# Antibody variants against the bacterial anaerobic benzoate catabolism transcriptional regulator

Target sequence: MSIESKSILDIFARNVKKRRNELGISQEKLAELSGLHRTYIGMIERSEKNITLLNIQKISKALNVEISTLLKEE

Starting antibody Fv, numbered sequentially along each chain: VH: QVQLVQSGAEVKKPGASVKVSCKASGYTFTEHAMHWVRQAPGQGLEWMGRIYPDDGDTKYAPRLQDRVTMTRDTSTSTVYMELSSLRSEDTAVYYCARFADSGDGEIYYWGQGTTVTVSS VL: DVVMTQSPLSLPVTLGQPASISCKSSQSLLLIKGVIILNWFQQRPGQSPRRLIYEASKRDSGVPDRFSGSGSGTDFTLKISRVEAEDVGVYYCMQILYSPVTFGQGTRLEIK

Co-folded model of the target and the binder:
């Protein structure tokens, strides 16, 4: 795993976790809303999964934010 | 058990600053945003902002963004809220709150409140 | 900002009778797939707020079943089927779907 690859996965993981916590929903609820498995959401938030663009879109819709928001470093 | 313990009451003069602390225990401090909410006497609740303790990322209510600063110390599991240029209308009880990570009935946790009185 | 408007602001109720509190939001609080991000809080005199209802209709842990929530994307109701003395306090609706987080003005419930 490259430092660059880990960095973008860390950015996404952090932003997903922040937004999910803002909404007050669990990883299990986010999995339900996004149509993804709960263990997949857990892996995403731990930066353990190289997520596809289509799955990023599913997560962004479930969290009511733009895809760009989840990929932006803040 | 989750606990949020806030610093004691403060009396301040207009123009001063106040810094209220909120010490968290009973959960992984860095995994949840900490919110600050205030309540003026006889009034409703006003959201001030939140901080994410992992990286210190903050978001403030637009009405207060010029005067509020939130920080954290991960080594002591403590969040701080500082409000500057105090006015009499800033007299309120200030609460820290961890908004629950739950669609499954988890409880919002609130600190006991810190009374800040601004008077001349 | 999303404006949360409660009615009534003052609600005197006879013990054992039902109570109903309305909250209206200036924007839909629908997240997706029918999930609504609307919370109800109770604040007893001299205490910190306590969450009663989340997702518009789900009771938080330890909340008595006499409390119920319902609503659509902009219209919400908190009901207490039989008011008890311990229910005295101020009730707030809150949205967190949009920034900034906003609360209703509060409804003061009193026993008459």
């Amino acid at each position: 795993m490259s430092i660059e690859s880990k960095s973008i996965l860390d950015i996404f993981a952090r932003n997903v976790k922040k937004r999910r916590n803002e909404l007050g929903i669990s990883q299990e609820k986010l999995a339900e809303l996004s149509g993804l498995h709960r263990t997949y959401i857990g892996m995403i938030e731990r930066s353990e999964k190289n997520i596809t663009l289509l799955n990023i879109q599913k997560i962004s819709k479930a969290l009511n934010v733009e895809i760009s928001t989840l990929l932006k470093e803040e | 058990q989750v606990q949020l313990v806030q610093s004691g009451a403060e009396v301040k003069k207009p123009g001063a600053s106040v810094k209220v602390s909120c010490k968290a225990s009973g959960y992984t401090f860095t995994e949840h945003a900490m919110h600050w909410v205030r309540q003026a006497p006889g009034q409703g609740l006003e959201w001030m902002g939140r901080i994410y303790p992992d990286d210190g990322d903050t978001k403030y209510a637009p009405r207060l963004q010029d005067r509020v600063t939130m920080t954290r110390d991960t080594s002591t599991s403590t969040v701080y809220m500082e409000l500057s240029s105090l006015r009499s209308e800033d007299t309120a009880v200030y609460y820290c709150a961890r908004f629950a990570d739950s669609g499954d009935g988890e409880i919002y946790y609130w600190g006991q409140g810190t009374t800040v009185t601004v008077s001349s | 900002d999303v404006v949360m408007t409660q009615s009534p602001l003052s609600l005197p109720v006879t013990l054992g009778q039902p109570a109903s509190i309305s909250c209206k939001s200036s924007q839909s609080l629908l997240l997706i797939k029918g999930v609504i991000i609307l919370n109800w809080f109770q604040q007893r005199p001299g205490q910190s707020p306590r969450r009663l209802i989340y997702e518009a209709s789900k009771r938080d842990s330890g909340v008595p079943d006499r409390f119920s929530g319902s609503g659509s994307g902009t219209d919400f109701t908190l009901k207490i089927s039989r008011v008890e003395a311990e229910d005295v306090g101020v009730y707030y609706c809150m949205q967190i779907l949009y920034s900034p987080v906003t609360f209703g003005q509060g409804t003061r419930l009193e026993i008459k």

All structures and binding outcomes here are computed predictions, and none comes from measurement.

## Polar contacts of the heavy and light chains

The first design changes heavy Glu31 to Tyr and light Lys33 to Ile. Heavy Glu31 makes a backbone hydrogen bond to target Asn21, while light Lys33 lies against target Leu33 and hydrogen-bonds to the backbone of target Glu32 and Leu33. The pair is predicted to weaken binding greatly, so the start remains the running best. No reliable pose emerges, and neither mutation can be blamed alone.

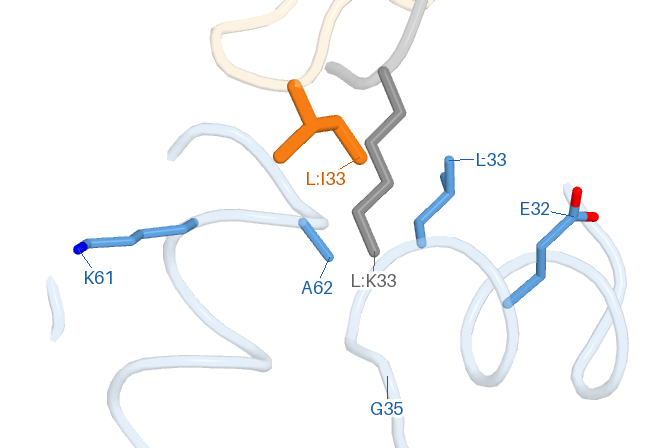
Light Lys33 to Ile beside target Glu32 and Leu33, with the old side chain gray, the new one orange and target residues blue. The close-ups each come from a single predicted structure, whose polar contacts are dashed; some don't hold up in repeat predictions, and the text doesn't count them.

Heavy Arg50 to Lys alters a salt bridge partner of target Glu22. Predicted binding weakens, and the complex cannot be placed with confidence. Since the charge is unchanged, arginine's reach and its broad hydrogen-bonding group probably matter.

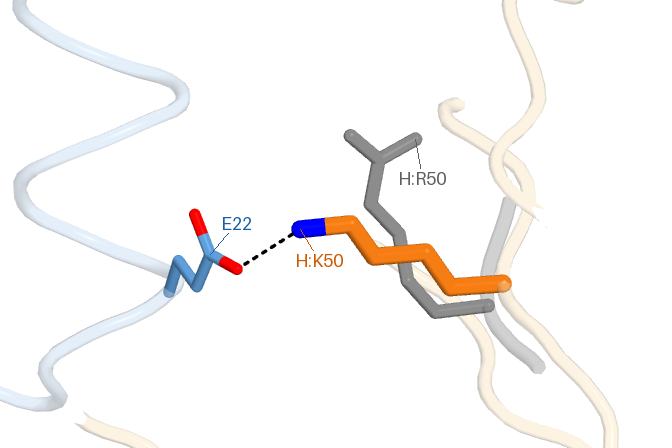
Heavy Arg50 to Lys beside target Glu22.

## Light CDR1 and heavy CDR3

The next design pairs heavy Ala100 to Leu with light Ile32 to Trp. The alanine grazes target Gly24, and the isoleucine rests on target Leu33 and Ala62. A large loss of binding is predicted, with no dependable pose. Both replacements are bulkier, so crowding at either site is plausible.

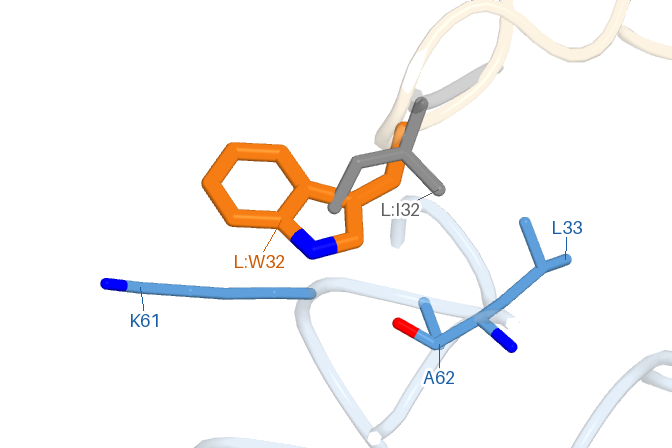
Light Ile32 to Trp near target Leu33, Lys61 and Ala62.

Light Ile32 to Val shortens that same side chain against target Leu33 and Ala62. Predicted binding is essentially unchanged, and the mutation is not kept. Valine holds both contacts and adds target Lys61, while light Leu31 leaves target Leu23 and light Lys33 loses its bond to target Glu32. These changes may offset one another.

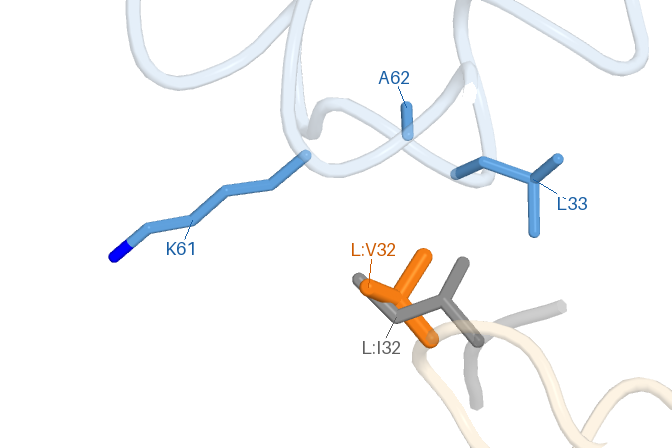
Light Ile32 to Val near target Leu33, Lys61 and Ala62.

Heavy Ser102 to Leu comes with heavy Glu106 to Gly. The serine brushes target Gly24, Ile25 and Ser26, and the glutamate has no lasting contact. Together they are predicted to strengthen binding, and both enter the running best. The new residues touch this target loop only lightly, so contacts explain little. Glycine may help the heavy loop settle, but its effect is not isolated.

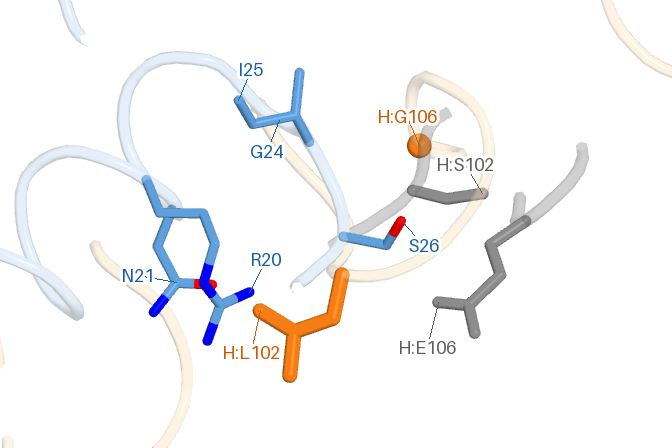
Heavy Ser102 to Leu and Glu106 to Gly near target Gly24, Ile25 and Ser26.

Heavy Gly103 to His adds a side chain where the binder skims target Gly24 through Ser26. Modelled binding stays about level, and glycine is retained. Histidine finds no steady partner, which suggests it adds little, although light Lys33 gains a bond to the backbone of target Leu33.

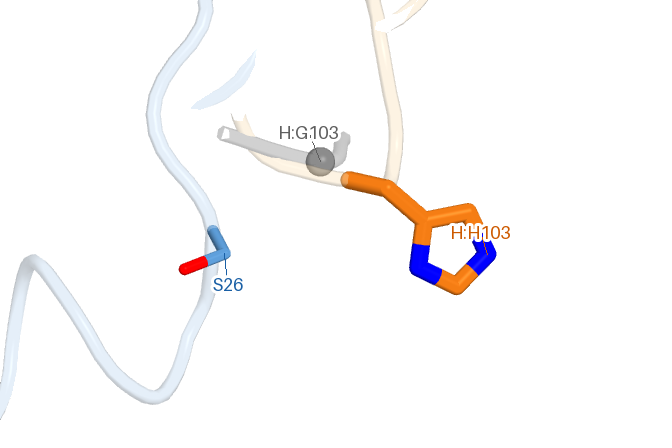
Heavy Gly103 to His near target Ser26.

## Heavy CDR2, light CDR3 and neighboring loops

One design combines heavy Tyr52 to Arg, light Lys33 to Trp and light Leu97 to Gln. The tyrosine lies against target Lys18, and the lysine contacts target Glu32 and Leu33. The leucine touches target Asn64 and makes a backbone hydrogen bond to target Arg19. The combination is predicted to weaken binding sharply and is dropped. Without a trustworthy pose the cause is uncertain, though arginine could repel target Lys18.

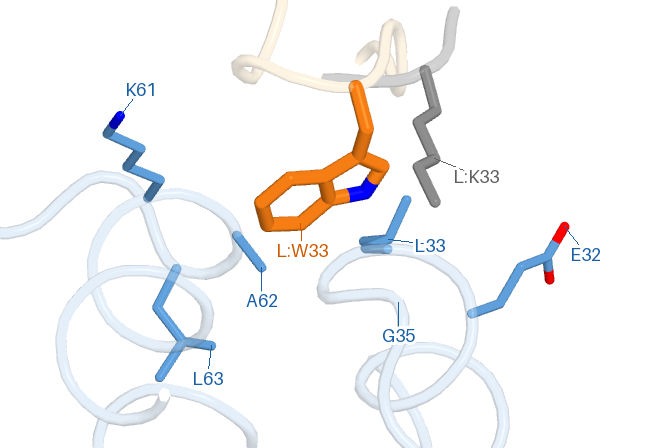
Light Lys33 to Trp, laid onto the earlier design's pose, near target Glu32, Leu33 and Ala62.

Light Leu97 to Trp changes only the residue contacting target Arg19 and Asn64. Binding is predicted to weaken, so leucine stays. Tryptophan trades both contacts for target Leu23, while light Ile96 loses target Leu23, light Leu31 loses target Asn64 and light Lys33 loses its bond to target Glu32. The large ring appears to displace its neighbors.

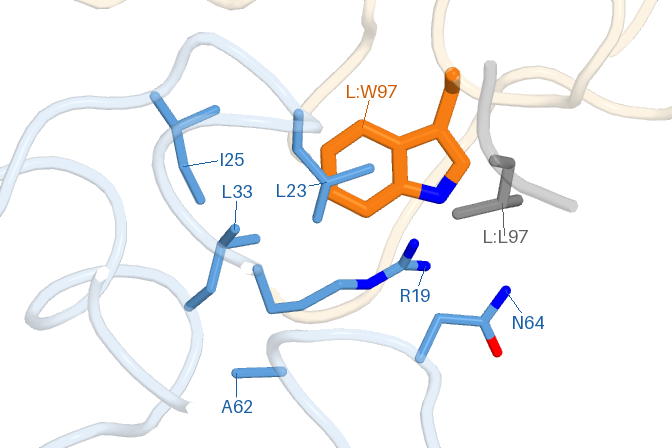
Light Leu97 to Trp among target Arg19, Leu23 and Asn64.

Heavy Leu102 to Ile reshapes a side chain in faint contact with target Ile25 and Ser26. The binding prediction hardly moves, and the running best stands. Isoleucine makes no persistent contact, so branching here seems unimportant.

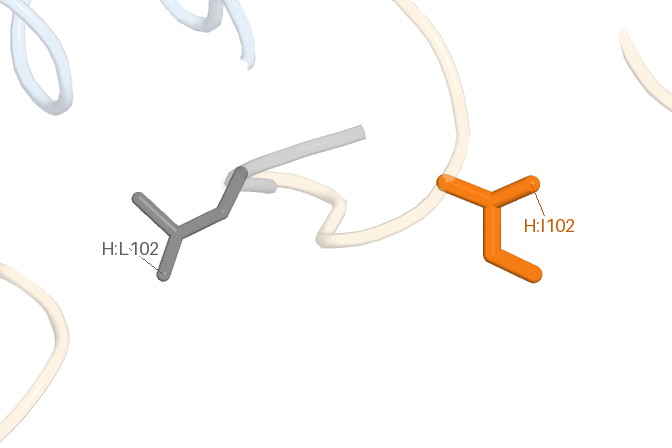
Heavy Leu102 to Ile, with the old binder laid onto the new pose and no target residue close enough to draw.

Heavy Arg50 to Lys returns alongside light Leu31 to Gly. The arginine pairs with target Glu22, and the leucine nestles among target Leu23, Ala62, Leu63 and Asn64. Predicted binding falls steeply, no pose is reliable, and neither mutation is kept. The loss exceeds that from lysine alone, suggesting that the leucine's nonpolar packing also matters.

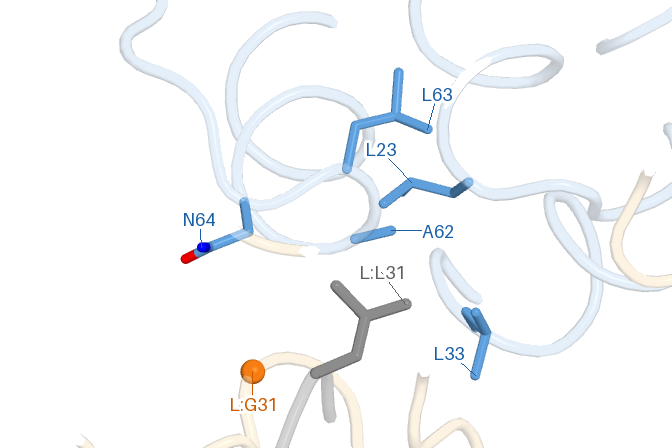
Light Leu31 to Gly, laid onto the earlier design's pose, near target Leu23, Ala62, Leu63 and Asn64.

Heavy Asp57 to Ser replaces a residue salt-bridged to target Lys18. Expected binding is much the same, and aspartate remains. Serine hydrogen-bonds to the same lysine, so a neutral polar partner may suffice.

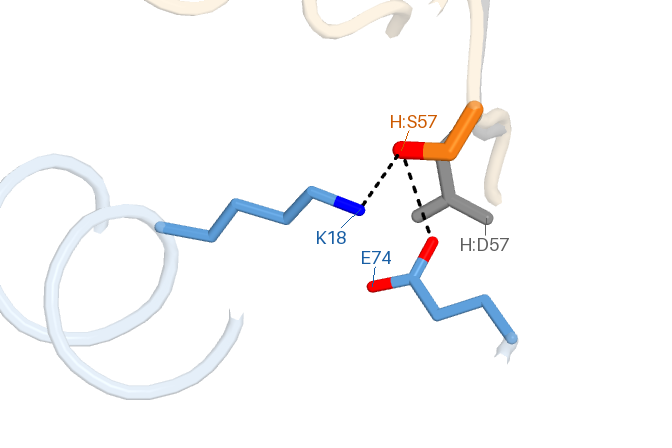
Heavy Asp57 to Ser near target Lys18 and Glu74.

## The target helices and the Gly24 loop

Light Ile32 to Pro revisits the contact with target Leu33 and Ala62. It is predicted to strengthen binding greatly and becomes the running best. Proline sits against target Lys61 and Ala62. Elsewhere, heavy Gly103 gains a backbone-to-backbone hydrogen bond with target Ser26, heavy Tyr52 shifts from target Lys18 to Asn21, and light Leu97 reaches target Leu23, while light Lys33 loses its bond to target Glu32. Valine also reached target Lys61 without benefit, so the likelier cause is proline's constrained backbone reseating the antibody.

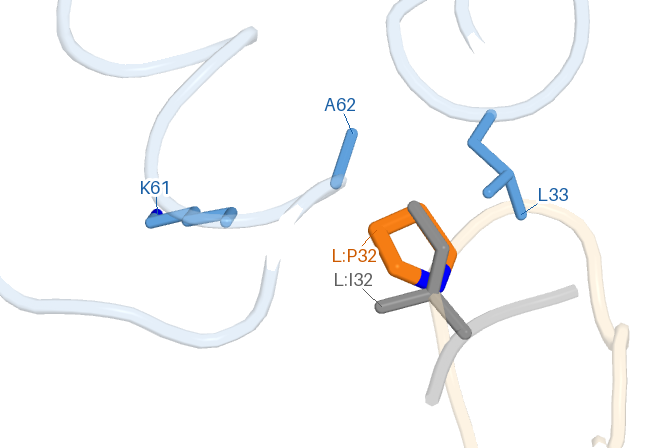
Light Ile32 to Pro near target Leu33, Lys61 and Ala62.

Heavy Phe99 to Pro replaces an aromatic ring lying across target Glu22, Leu23 and Gly24. Stronger binding is predicted, and the mutation is carried forward. Proline keeps only the contact with target Gly24. Heavy Asp57 now presses against target Lys18, and heavy Lys59 against target Glu22, though it also nears the like-charged target Arg19. Light Leu97 loses its packing against target Leu23 and Asn64, and light Tyr98 its bond to the latter. The smaller residue may let heavy CDR2 approach more closely.

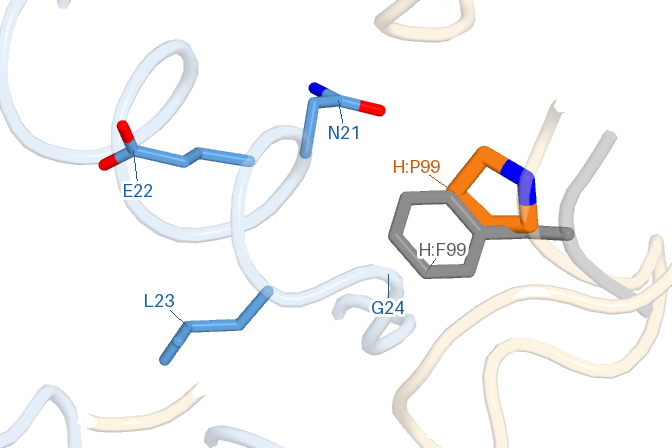
Heavy Phe99 to Pro near target Glu22, Leu23 and Gly24.

Another design joins heavy Glu31 to Asn, heavy Tyr52 to Leu and light Ile37 to Met. The glutamate grazes target Asn21, and the isoleucine grazes target Ile25. The tyrosine rests on target Lys18 and Asn21, hydrogen-bonding to the latter. This set is predicted to strengthen binding, and all three join the running best. Leucine keeps the packing without the hydrogen bond, the other two contacts stay marginal, and heavy Asp54 gains a salt bridge to target Lys17. That bridge may explain the gain, but no single mutation can be credited.

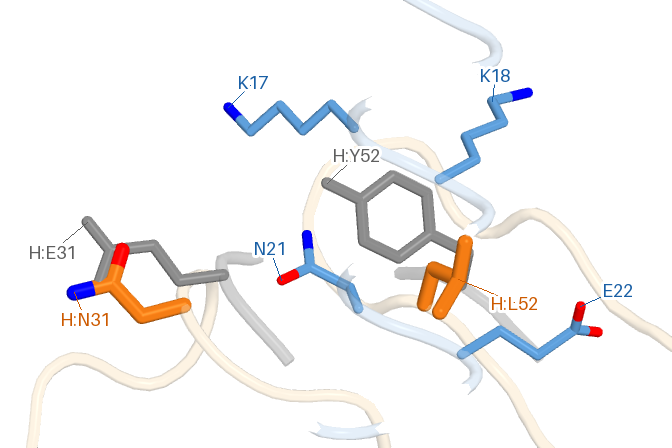
Heavy Tyr52 to Leu and Glu31 to Asn near target Lys17, Lys18 and Asn21.

Heavy Gly103 to Thr, heavy Gly106 to Leu and light Leu31 to Val are tried together. The glycines form backbone-to-backbone hydrogen bonds with target Ser26 and Leu23 respectively, and the leucine touches target Leu33 and Asn64. Much weaker binding is predicted, leaving the running best unchanged. Both bonds disappear, as does one between heavy Gly105 and target Gly24. Threonine instead meets target Ser26 and Glu28, and heavy Asp101 meets target Ser26. Heavy Leu106 has no stable partner, and valine keeps only target Leu33. Heavy Leu52 also loses target Asn21, and light Ile96 loses target Leu23. The added side chains may hold the backbones apart, although histidine was tolerated at heavy 103 before its bond formed, and valine may share the blame.

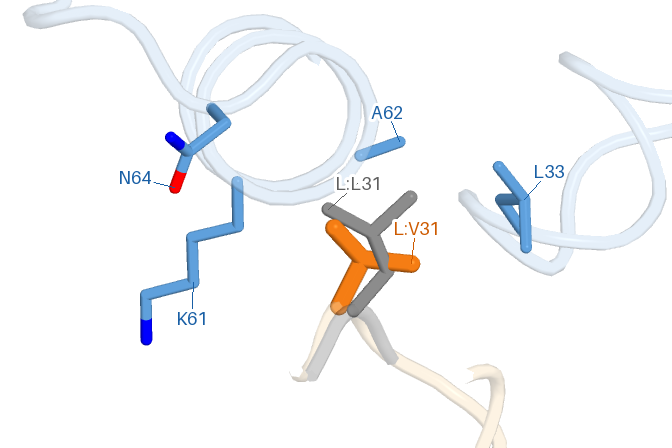
Light Leu31 to Val near target Leu33 and Asn64.

## The whole interface

The best design carries heavy Asn31, Leu52, Pro99, Leu102 and Gly106 with light Pro32 and Met37. Together these are predicted to strengthen binding greatly over the start, and the interface is modelled with confidence.

Its sequence: VH: QVQLVQSGAEVKKPGASVKVSCKASGYTFTNHAMHWVRQAPGQGLEWMGRILPDDGDTKYAPRLQDRVTMTRDTSTSTVYMELSSLRSEDTAVYYCARPADLGDGGIYYWGQGTTVTVSS VL: DVVMTQSPLSLPVTLGQPASISCKSSQSLLLPKGVIMLNWFQQRPGQSPRRLIYEASKRDSGVPDRFSGSGSGTDFTLKISRVEAEDVGVYYCMQILYSPVTFGQGTRLEIK

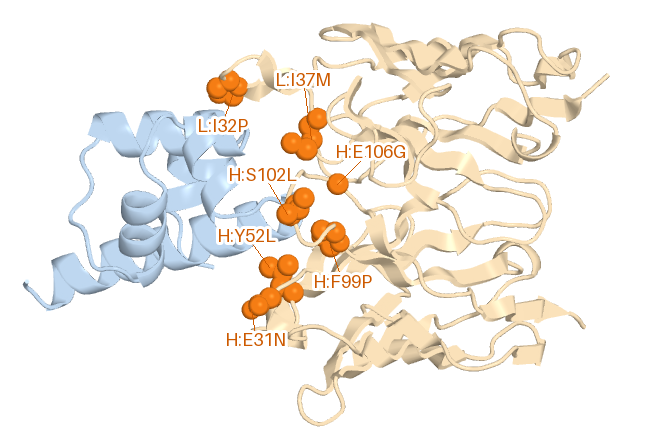
The final complex, with the target pale blue, the binder pale orange and side chains that differ from the start as orange spheres.

The predictions favor complementary charges along the target helix bearing Lys17, Lys18 and Glu22. Heavy Asp54, Asp55 and Asp57 meet the lysines, with serine tolerated at 57, while heavy Arg50 and Lys59 meet the glutamate. Heavy Leu52 supplies nonpolar packing alongside.

From target Leu23 to Ser26, they favor close backbone pairing through heavy Gly103, Gly105 and Gly106, with a compact proline at heavy 99. Around target Leu23, Leu33 and Lys61 to Asn64, they favor proline at light 32 and medium-sized aliphatic side chains at light 31, 96 and 97.

They argue against lysine at heavy 50 and tryptophan at light 97. Shrinking light Leu31, putting tryptophan at light 32, making light Lys33 hydrophobic and filling in heavy Gly103 and Gly106 together also look unfavorable, though that evidence comes only from combined mutations.